The binder in this example covers a patch of a cupin type-2 domain protein from Actinomycetes, where strands meet proline-containing loops. The surface mixes aromatic and charged side chains with exposed backbone groups. All structures and outcomes here come from computer prediction, and none has been confirmed by experiment.

Target sequence: MVAESSEHVDYVRADAQPPRLWRHEDLAQEYPGQRGRWIIPPDPRGWSGILLAEWELTKAGWEDVHPQDETNYVLDGELHVETGGSTVIARKGDSVQVVAGQIGRYWAPRYARMLTVQGPNPTGIEAPPGTHWDIETDGS

Starting design, a helical minibinder of 65 residues: MILSKKEQVLDYVAVKVEKNKNGDNTAFLKSSKFQMLLKEQPDLAKLSPEELIKLALEFAAKRKQ

The predicted pose of the binder on its target:
């Protein structure tokens, strides 16, 4: 039905939605050398789109595994990312993705600050706790 | 509408507690995503799990009214 299909666009909303604004807030201390904040937080019911957070590492590392993809855009510094047996170094302006269900190891021997985008996770499956570590450079 | 940061913590707890009716709430309370959310709210982070759950369920009940 040509007229029907040309008059209807499935993804166009019938209702108006205002812009959704999340204000800047300071990062919170999570571990020594690791700070973060949720911008678009996880929905405990699940999310079909994305969540968004800012986080940073200073002479520290983090390891976890998620049921959703995690993509990190580097805002400043140098982020080392190991997944699937390979390691890359991402710098300001780079993005790196760890795919759903694969362990990601992230570390900054000096400093890195990232914007992380994660999703989808439509049922809200909880990931197990991650692991933090410090990077010792003092005496070396 | 967008919940405040404190309301986001309370909503998270209430949803998980209700979803987890007969289960142990310790797992989600320790999860990385929830802990990061909770640590942004020092006044809530100092509460015991029992106090936090009570407050969250009261919040959820008010929202239904």
């Amino acid at each position: 039905m040509v007229a029907e299909s040309s008059e209807h666009v499935d993804y166009v909303r019938a209702d108006a939605q205002p812009p959704r604004l999340w204000r800047h807030e300071d990062l919170a201390q999570e571990y020594p050398g690791q700070r973060g904040r949720w911008i678009i937080p996880p929905d405990p019911r699940g999310w079909s789109g994305i969540l968004l957070a800012e986080w940073e590492l200073t002479k520290a590392g983090w390891e976890d595994v998620h049921p959703q993809d995690e993509t990190n855009y580097v805002l400043d510094g140098e982020l080392h990312v190991e997944t699937g047996g390979s390691t890359v170094i991402a710098r300001k302006g780079d993005s790196v993705q760890v795919v759903a269900g694969q362990i990601g190891r992230y570390w900054a021997p000096r400093y890195a600050r990232m914007l992380t985008v994660q999703g989808p996770n439509p049922t809200g499956i909880e990931a197990p706790p991650g692991t933090h570590w410090d990077i010792e450079t003092d005496g070396s | 509408m967008i919940l405040s940061k404190k309301e986001q913590v309370l909503d998270y707890v209430a949803v998980k507690v209700e979803k987890n009716k007969n289960g142990d709430n310790t797992a989600f309370l320790k999860s990385s995503k929830f802990q990061m959310l909770l640590k942004e709210q020092p006044d809530l982070a100092k509460l015991s799990p029992e106090e936090l759950i009570k407050l969250a369920l009261e919040f959820a009940a008010k929202r239904k009214q």

Each variant is compared with the parent sequence, the best design up to that point. Its edits are discarded unless it becomes the new parent.

## Variant 1: V15T and F28D

Binder V15, in helix 1, rests against target P44 and R45, while loop residue F28 lies on target E126. The binder bearing V15T and F28D is predicted to hold the target far less well than the parent sequence. No reliable pose emerges. Both edits make hydrophobic contacts more polar, and D28 may repel target E126, but their effects cannot be separated.

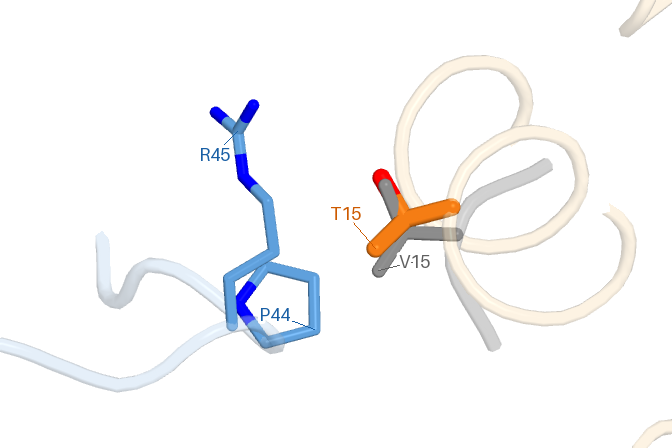
V15T beside target P44 and R45, with the old side chain gray, the new one orange and target residues blue. In every panel, a dashed line is a polar contact in that particular model; some don't hold up in repeat predictions, and the text doesn't count them.

## Variant 2: S31W and R63D

Binder loop residue S31 hydrogen-bonds to target E126, and R63, in helix 4, sits near the like-charged target R45. With S31W and R63D, predicted binding deteriorates sharply, and the placement becomes uncertain. Any benefit of reversing the charge may be outweighed by putting a bulky ring in place of a small hydroxyl.

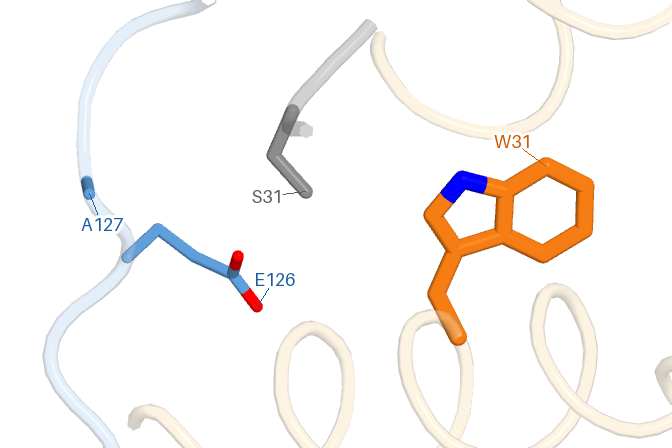
S31W laid onto the parent's pose, near target E126 and A127.

## Variant 3: K16L

Binder K16, in helix 1, lies against target P44, forms a salt bridge with target E126 and hydrogen-bonds to the backbone of target G124. For the K16L variant, binding probably weakens greatly. The model finds no convincing pose. Leucine is hydrophobic like the lysine stem but lacks the amine, which likely anchors this loop.

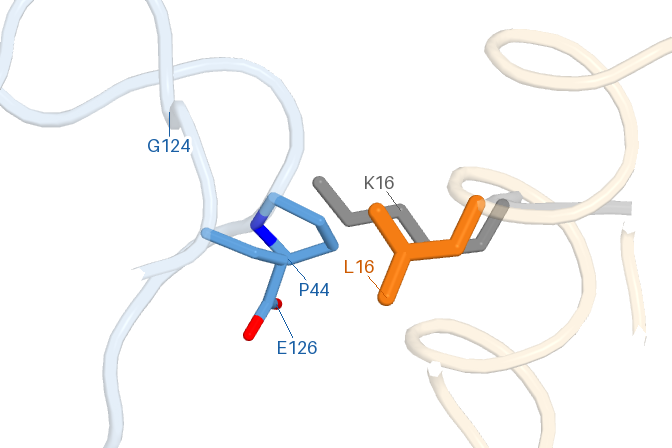
K16L among target P44, G124 and E126.

## Variant 4: E40D

Binder E40, in helix 2, hydrogen-bonds to the backbone of target W38. The expected result of E40D is much poorer binding. No dependable pose remains. Aspartate keeps the charge on a shorter arm, perhaps holding it where it is poorly accommodated.

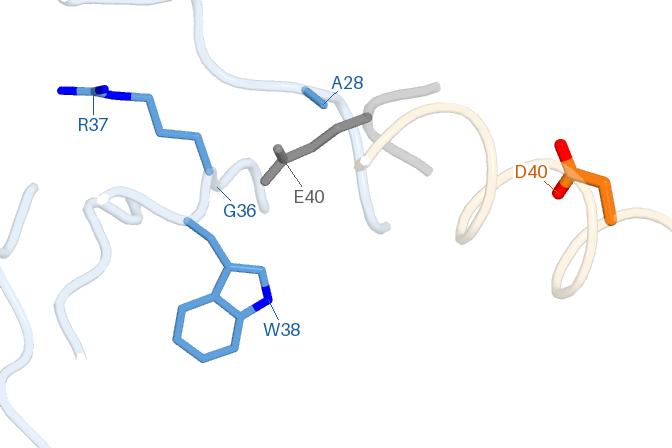
E40D laid onto the parent's pose, near target G36, R37 and W38.

## Variant 5: K16M

This edit returns to the binder lysine that links target G124 and E126. Once K16M is made, the binder is predicted to grip far more loosely than the parent sequence. Its position is again unresolved. Methionine is long and flexible like lysine, so the missing charged amine is the likelier problem.

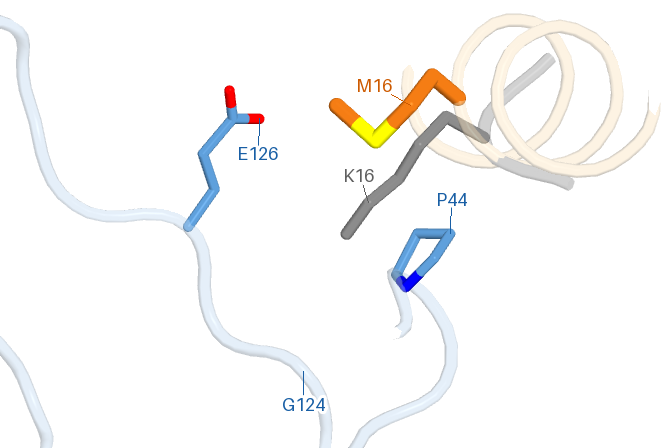
K16M with target P44, G124 and E126.

## Variant 6: E40S

Here serine replaces the binder glutamate that reaches the backbone of target W38. The binder bearing E40S is predicted to stick better, and it becomes the parent sequence. S40 makes no lasting target contact, and a few contacts elsewhere lapse, so the interface offers no clear explanation. Given the aspartate result, a small neutral residue may simply spare this site an awkward charge.

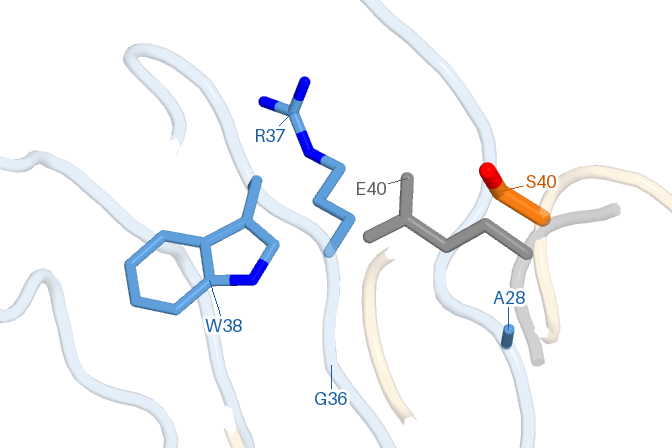
E40S near target A28, G36, R37 and W38.

## Variant 7: L37F

Binder L37, in helix 2, leans on target W38. With L37F, modelled binding declines. The ring keeps that contact and reaches target P41, and binder K19 gains a hydrogen bond to the backbone of target P44. However, binder Y12 leaves target P42, suggesting that the added bulk disturbs neighboring packing.

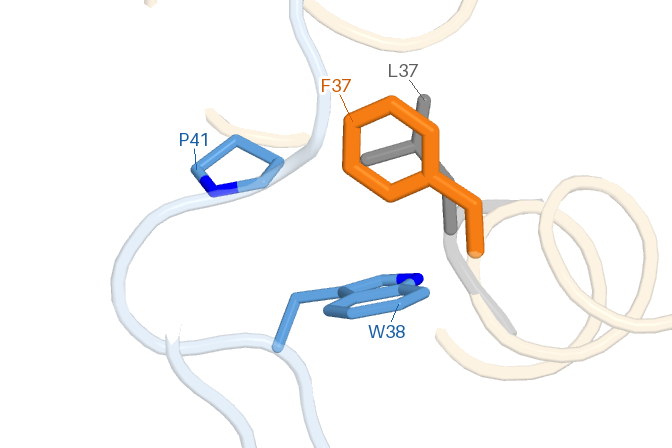
L37F beside target W38 and P41.

## Variant 8: N20Y and K33H

Binder N20 has no steady partner. Binder K33, in helix 2, lies among target W38, P42 and W47, with its backbone hydrogen-bonded to W38. For the N20Y and K33H variant, binding probably improves, and both edits are carried forward.

Y20 grazes target E126. H33 keeps the backbone bond and the P42 contact, touches target E126 and A127, and hydrogen-bonds to target Q68. Binder Y12 also settles back onto target E126. A compact polar ring may suit this partly aromatic pocket, though either edit could supply the gain.

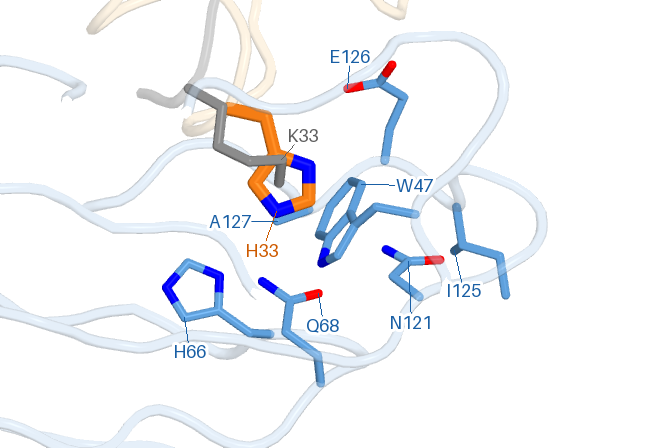
K33H among target W47, H66, Q68, E126 and A127.

## Variant 9: S31M and H33Y

Binder S31 hydrogen-bonds to target E126, and H33 to target W38 and Q68. The outlook for S31M with H33Y is much weaker predicted binding. The pose shifts and these bonds disappear, leaving M31 against target E126 and Y33 against target W38, P41 and P42. Methionine cannot replace the hydroxyl, and tyrosine may be too large for the pocket.

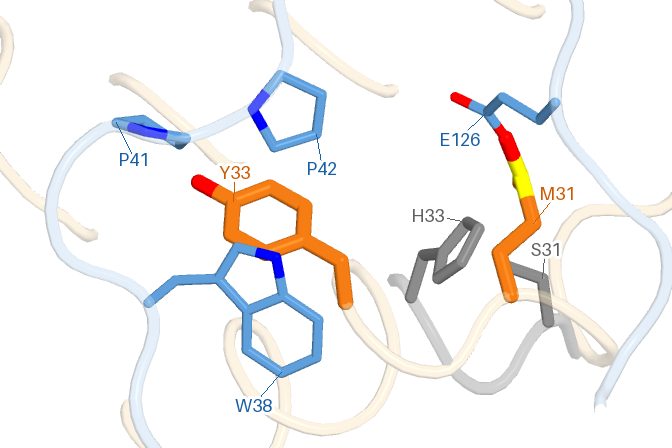
H33Y and S31M near target W38, P41, P42 and E126, with the old binder laid onto the new pose.

## Variant 10: V15D and K39L

Binder V15 contacts target P44 and R45, while K39, in helix 2, touches target E30 and hydrogen-bonds to its backbone. Once V15D and K39L are made, the expected grip is far looser. No trustworthy pose is found. Aspartate might pair with target R45, yet it is a poor partner for proline. As in variant 1, a second edit prevents a firm verdict on position 15.

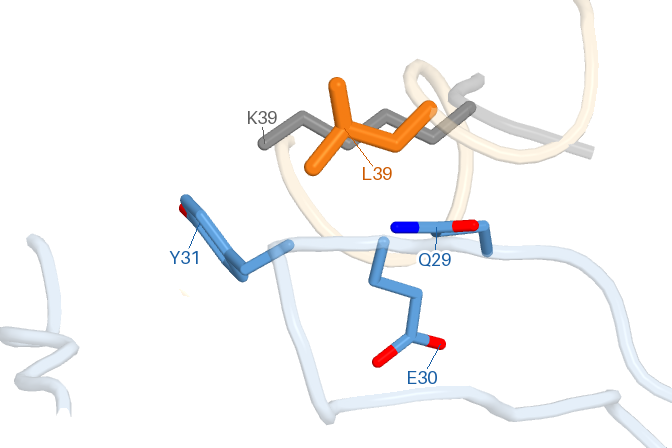
K39L beside target Q29, E30 and Y31.

## Variant 11: Y20F and M36Q

Binder Y20 brushes target E126, and M36, in helix 2, stretches across target E30, G36, R37 and W38. The binder bearing Y20F and M36Q is predicted to adhere much less well. F20 has no steady contact, Q36 retains only target W38, and binder H33 loses its hydrogen bonds. Losing methionine's broad nonpolar contact seems the larger cost, although it is not tested alone.

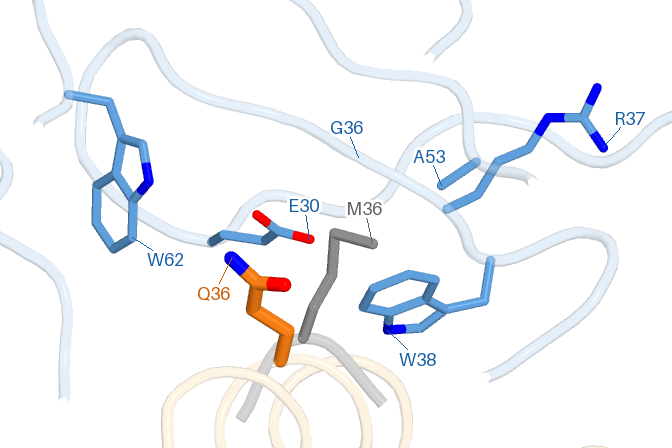
M36Q against target E30, G36, R37 and W38.

## Variant 12: K16L and K19R

Binder K16 now bonds to the backbone of target P44 and G124 as well as pairing with target E126. Binder K19 bonds to the backbone of target T123. With K16L and K19R, computed binding falls steeply. L16 still touches target P44 and E126, and R19 takes over the backbone bonds to P44 and G124. The salt bridge is not replaced, which again suggests that position 16 needs its charge.

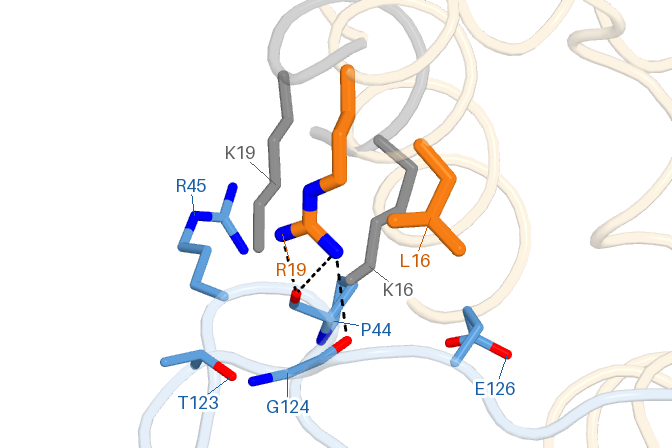
K16L and K19R beside target P44, T123, G124 and E126.

## Variant 13: Y12M and H33K

Binder Y12, in helix 1, covers target P42 and P44 and hydrogen-bonds to target E126. Binder H33 sits by target P42 and Q68. For the Y12M and H33K variant, binding probably deteriorates badly, with no settled pose. Earlier parents accommodate K33, so suspicion falls mainly on losing the tyrosine ring and hydroxyl.

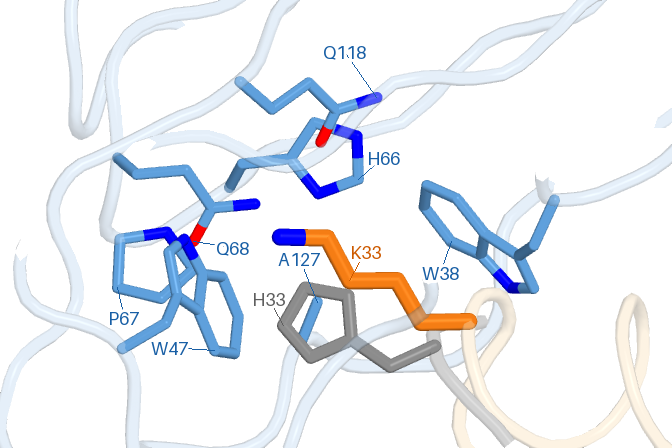
H33K laid onto the parent's pose, near target W38, W47, H66, Q68 and Q118.

## Variant 14: I2E and K39A

Binder I2 has no regular target contact, while K39 lies on target E30 and bonds to its backbone. The prediction for I2E with K39A is better binding, making this the new parent sequence.

E2 stays clear of the target, and A39 only skims target A28, Q29 and E30. Binder S32 gains contact with target W62, H33 gains target W38 while releasing Q68 and A127, and K19 bonds to the backbone of target G124. A smaller residue 39 may let helix 2 settle differently, but the credit belongs to the pair.

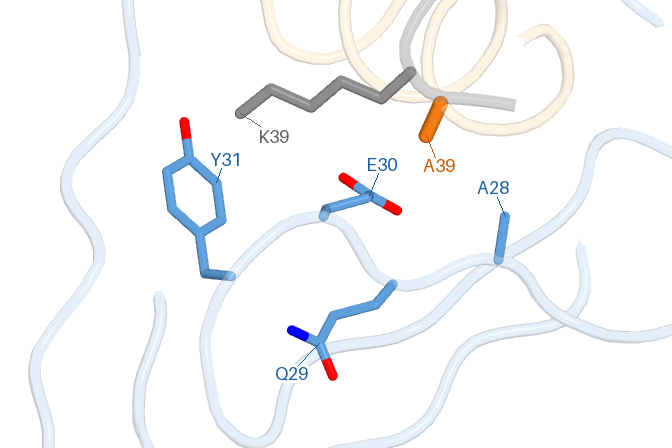
K39A beside target A28, Q29, E30 and Y31.

## Variant 15: D11L and Y20W

In helix 1, binder D11 forms a salt bridge with target R45, and Y20 rests on target E126. Once D11L and Y20W are made, the modelled grip loosens greatly. Neither new residue keeps a steady contact, and binder K19 loses its bond to target G124. The missing salt bridge is a plausible cause, as is a poor fit for tryptophan.

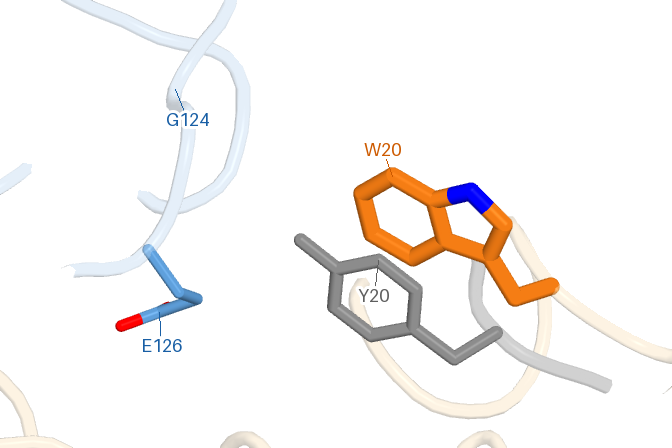
Y20W near target G124 and E126.

## Variant 16: S4T and L37F

Binder S4 has no stable target partner, and L37 still meets target W38. The binder bearing S4T and L37F is predicted to bind about as well as the parent sequence, which is retained. T4 makes no steady contact, while F37 adds target P41 and P42. As in variant 7, binder Y12 loses target P42, so the ring seems to trade one contact for another.

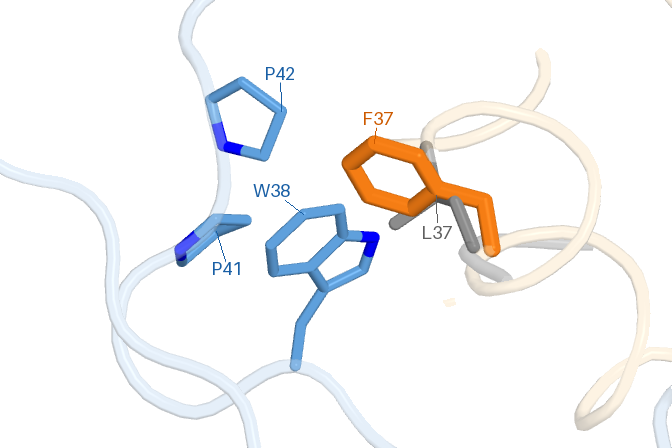
L37F against target W38, P41 and P42.

## Variant 17: Y12F and S31V

Binder Y12 and S31 both hydrogen-bond to target E126. With Y12F and S31V, predicted binding drops sharply, and no credible pose remains. Phenylalanine preserves the ring and valine is fairly small, but neither has a hydroxyl. At least one of those bonds probably matters.

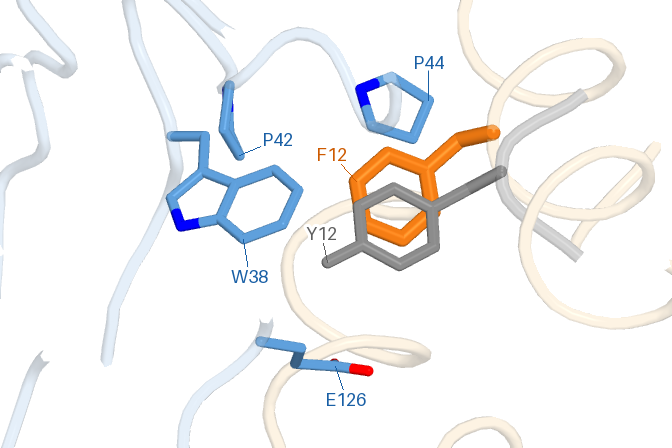
Y12F among target W38, P42, P44 and E126.

## What the target wants

The best design is variant 14, which carries I2E, N20Y, K33H, K39A and E40S. Its modelled interface is confident, and its predicted binding is far better than that of the starting design.

Final sequence: MELSKKEQVLDYVAVKVEKYKNGDNTAFLKSSHFQMLLASQPDLAKLSPEELIKLALEFAAKRKQ

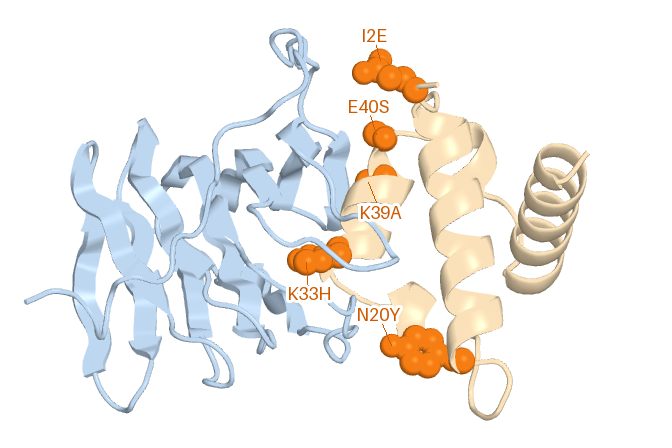
The final complex, with the target pale blue, the binder pale orange and side chains that differ from the start as orange spheres.

The predictions favor a binder that surrounds target E126 with a positive charge from K16, hydroxyls from Y12 and S31, and rings from Y20 and F28. The evidence is firmest for K16, since the others change only in pairs. Along the neighboring target loop, they favor Y12 and nonpolar V15 against the prolines, with acidic D11 opposite target R45.

In binder helix 2, the preferred arrangement has compact, polar H33 by target W38, P42, W47 and Q118, with hydrophobic M36 and L37 against target W38. Small neutral residues suit binder positions 39 and 40, even at the expense of hydrogen bonds.

The predictions argue against removing the charge at binder position 16 or placing aspartate at 40, and they show no benefit from phenylalanine at 37. More tentatively, they discourage stripping the hydroxyls around target E126, making positions 15 or 36 polar, and putting larger rings at 20, 31 or 33.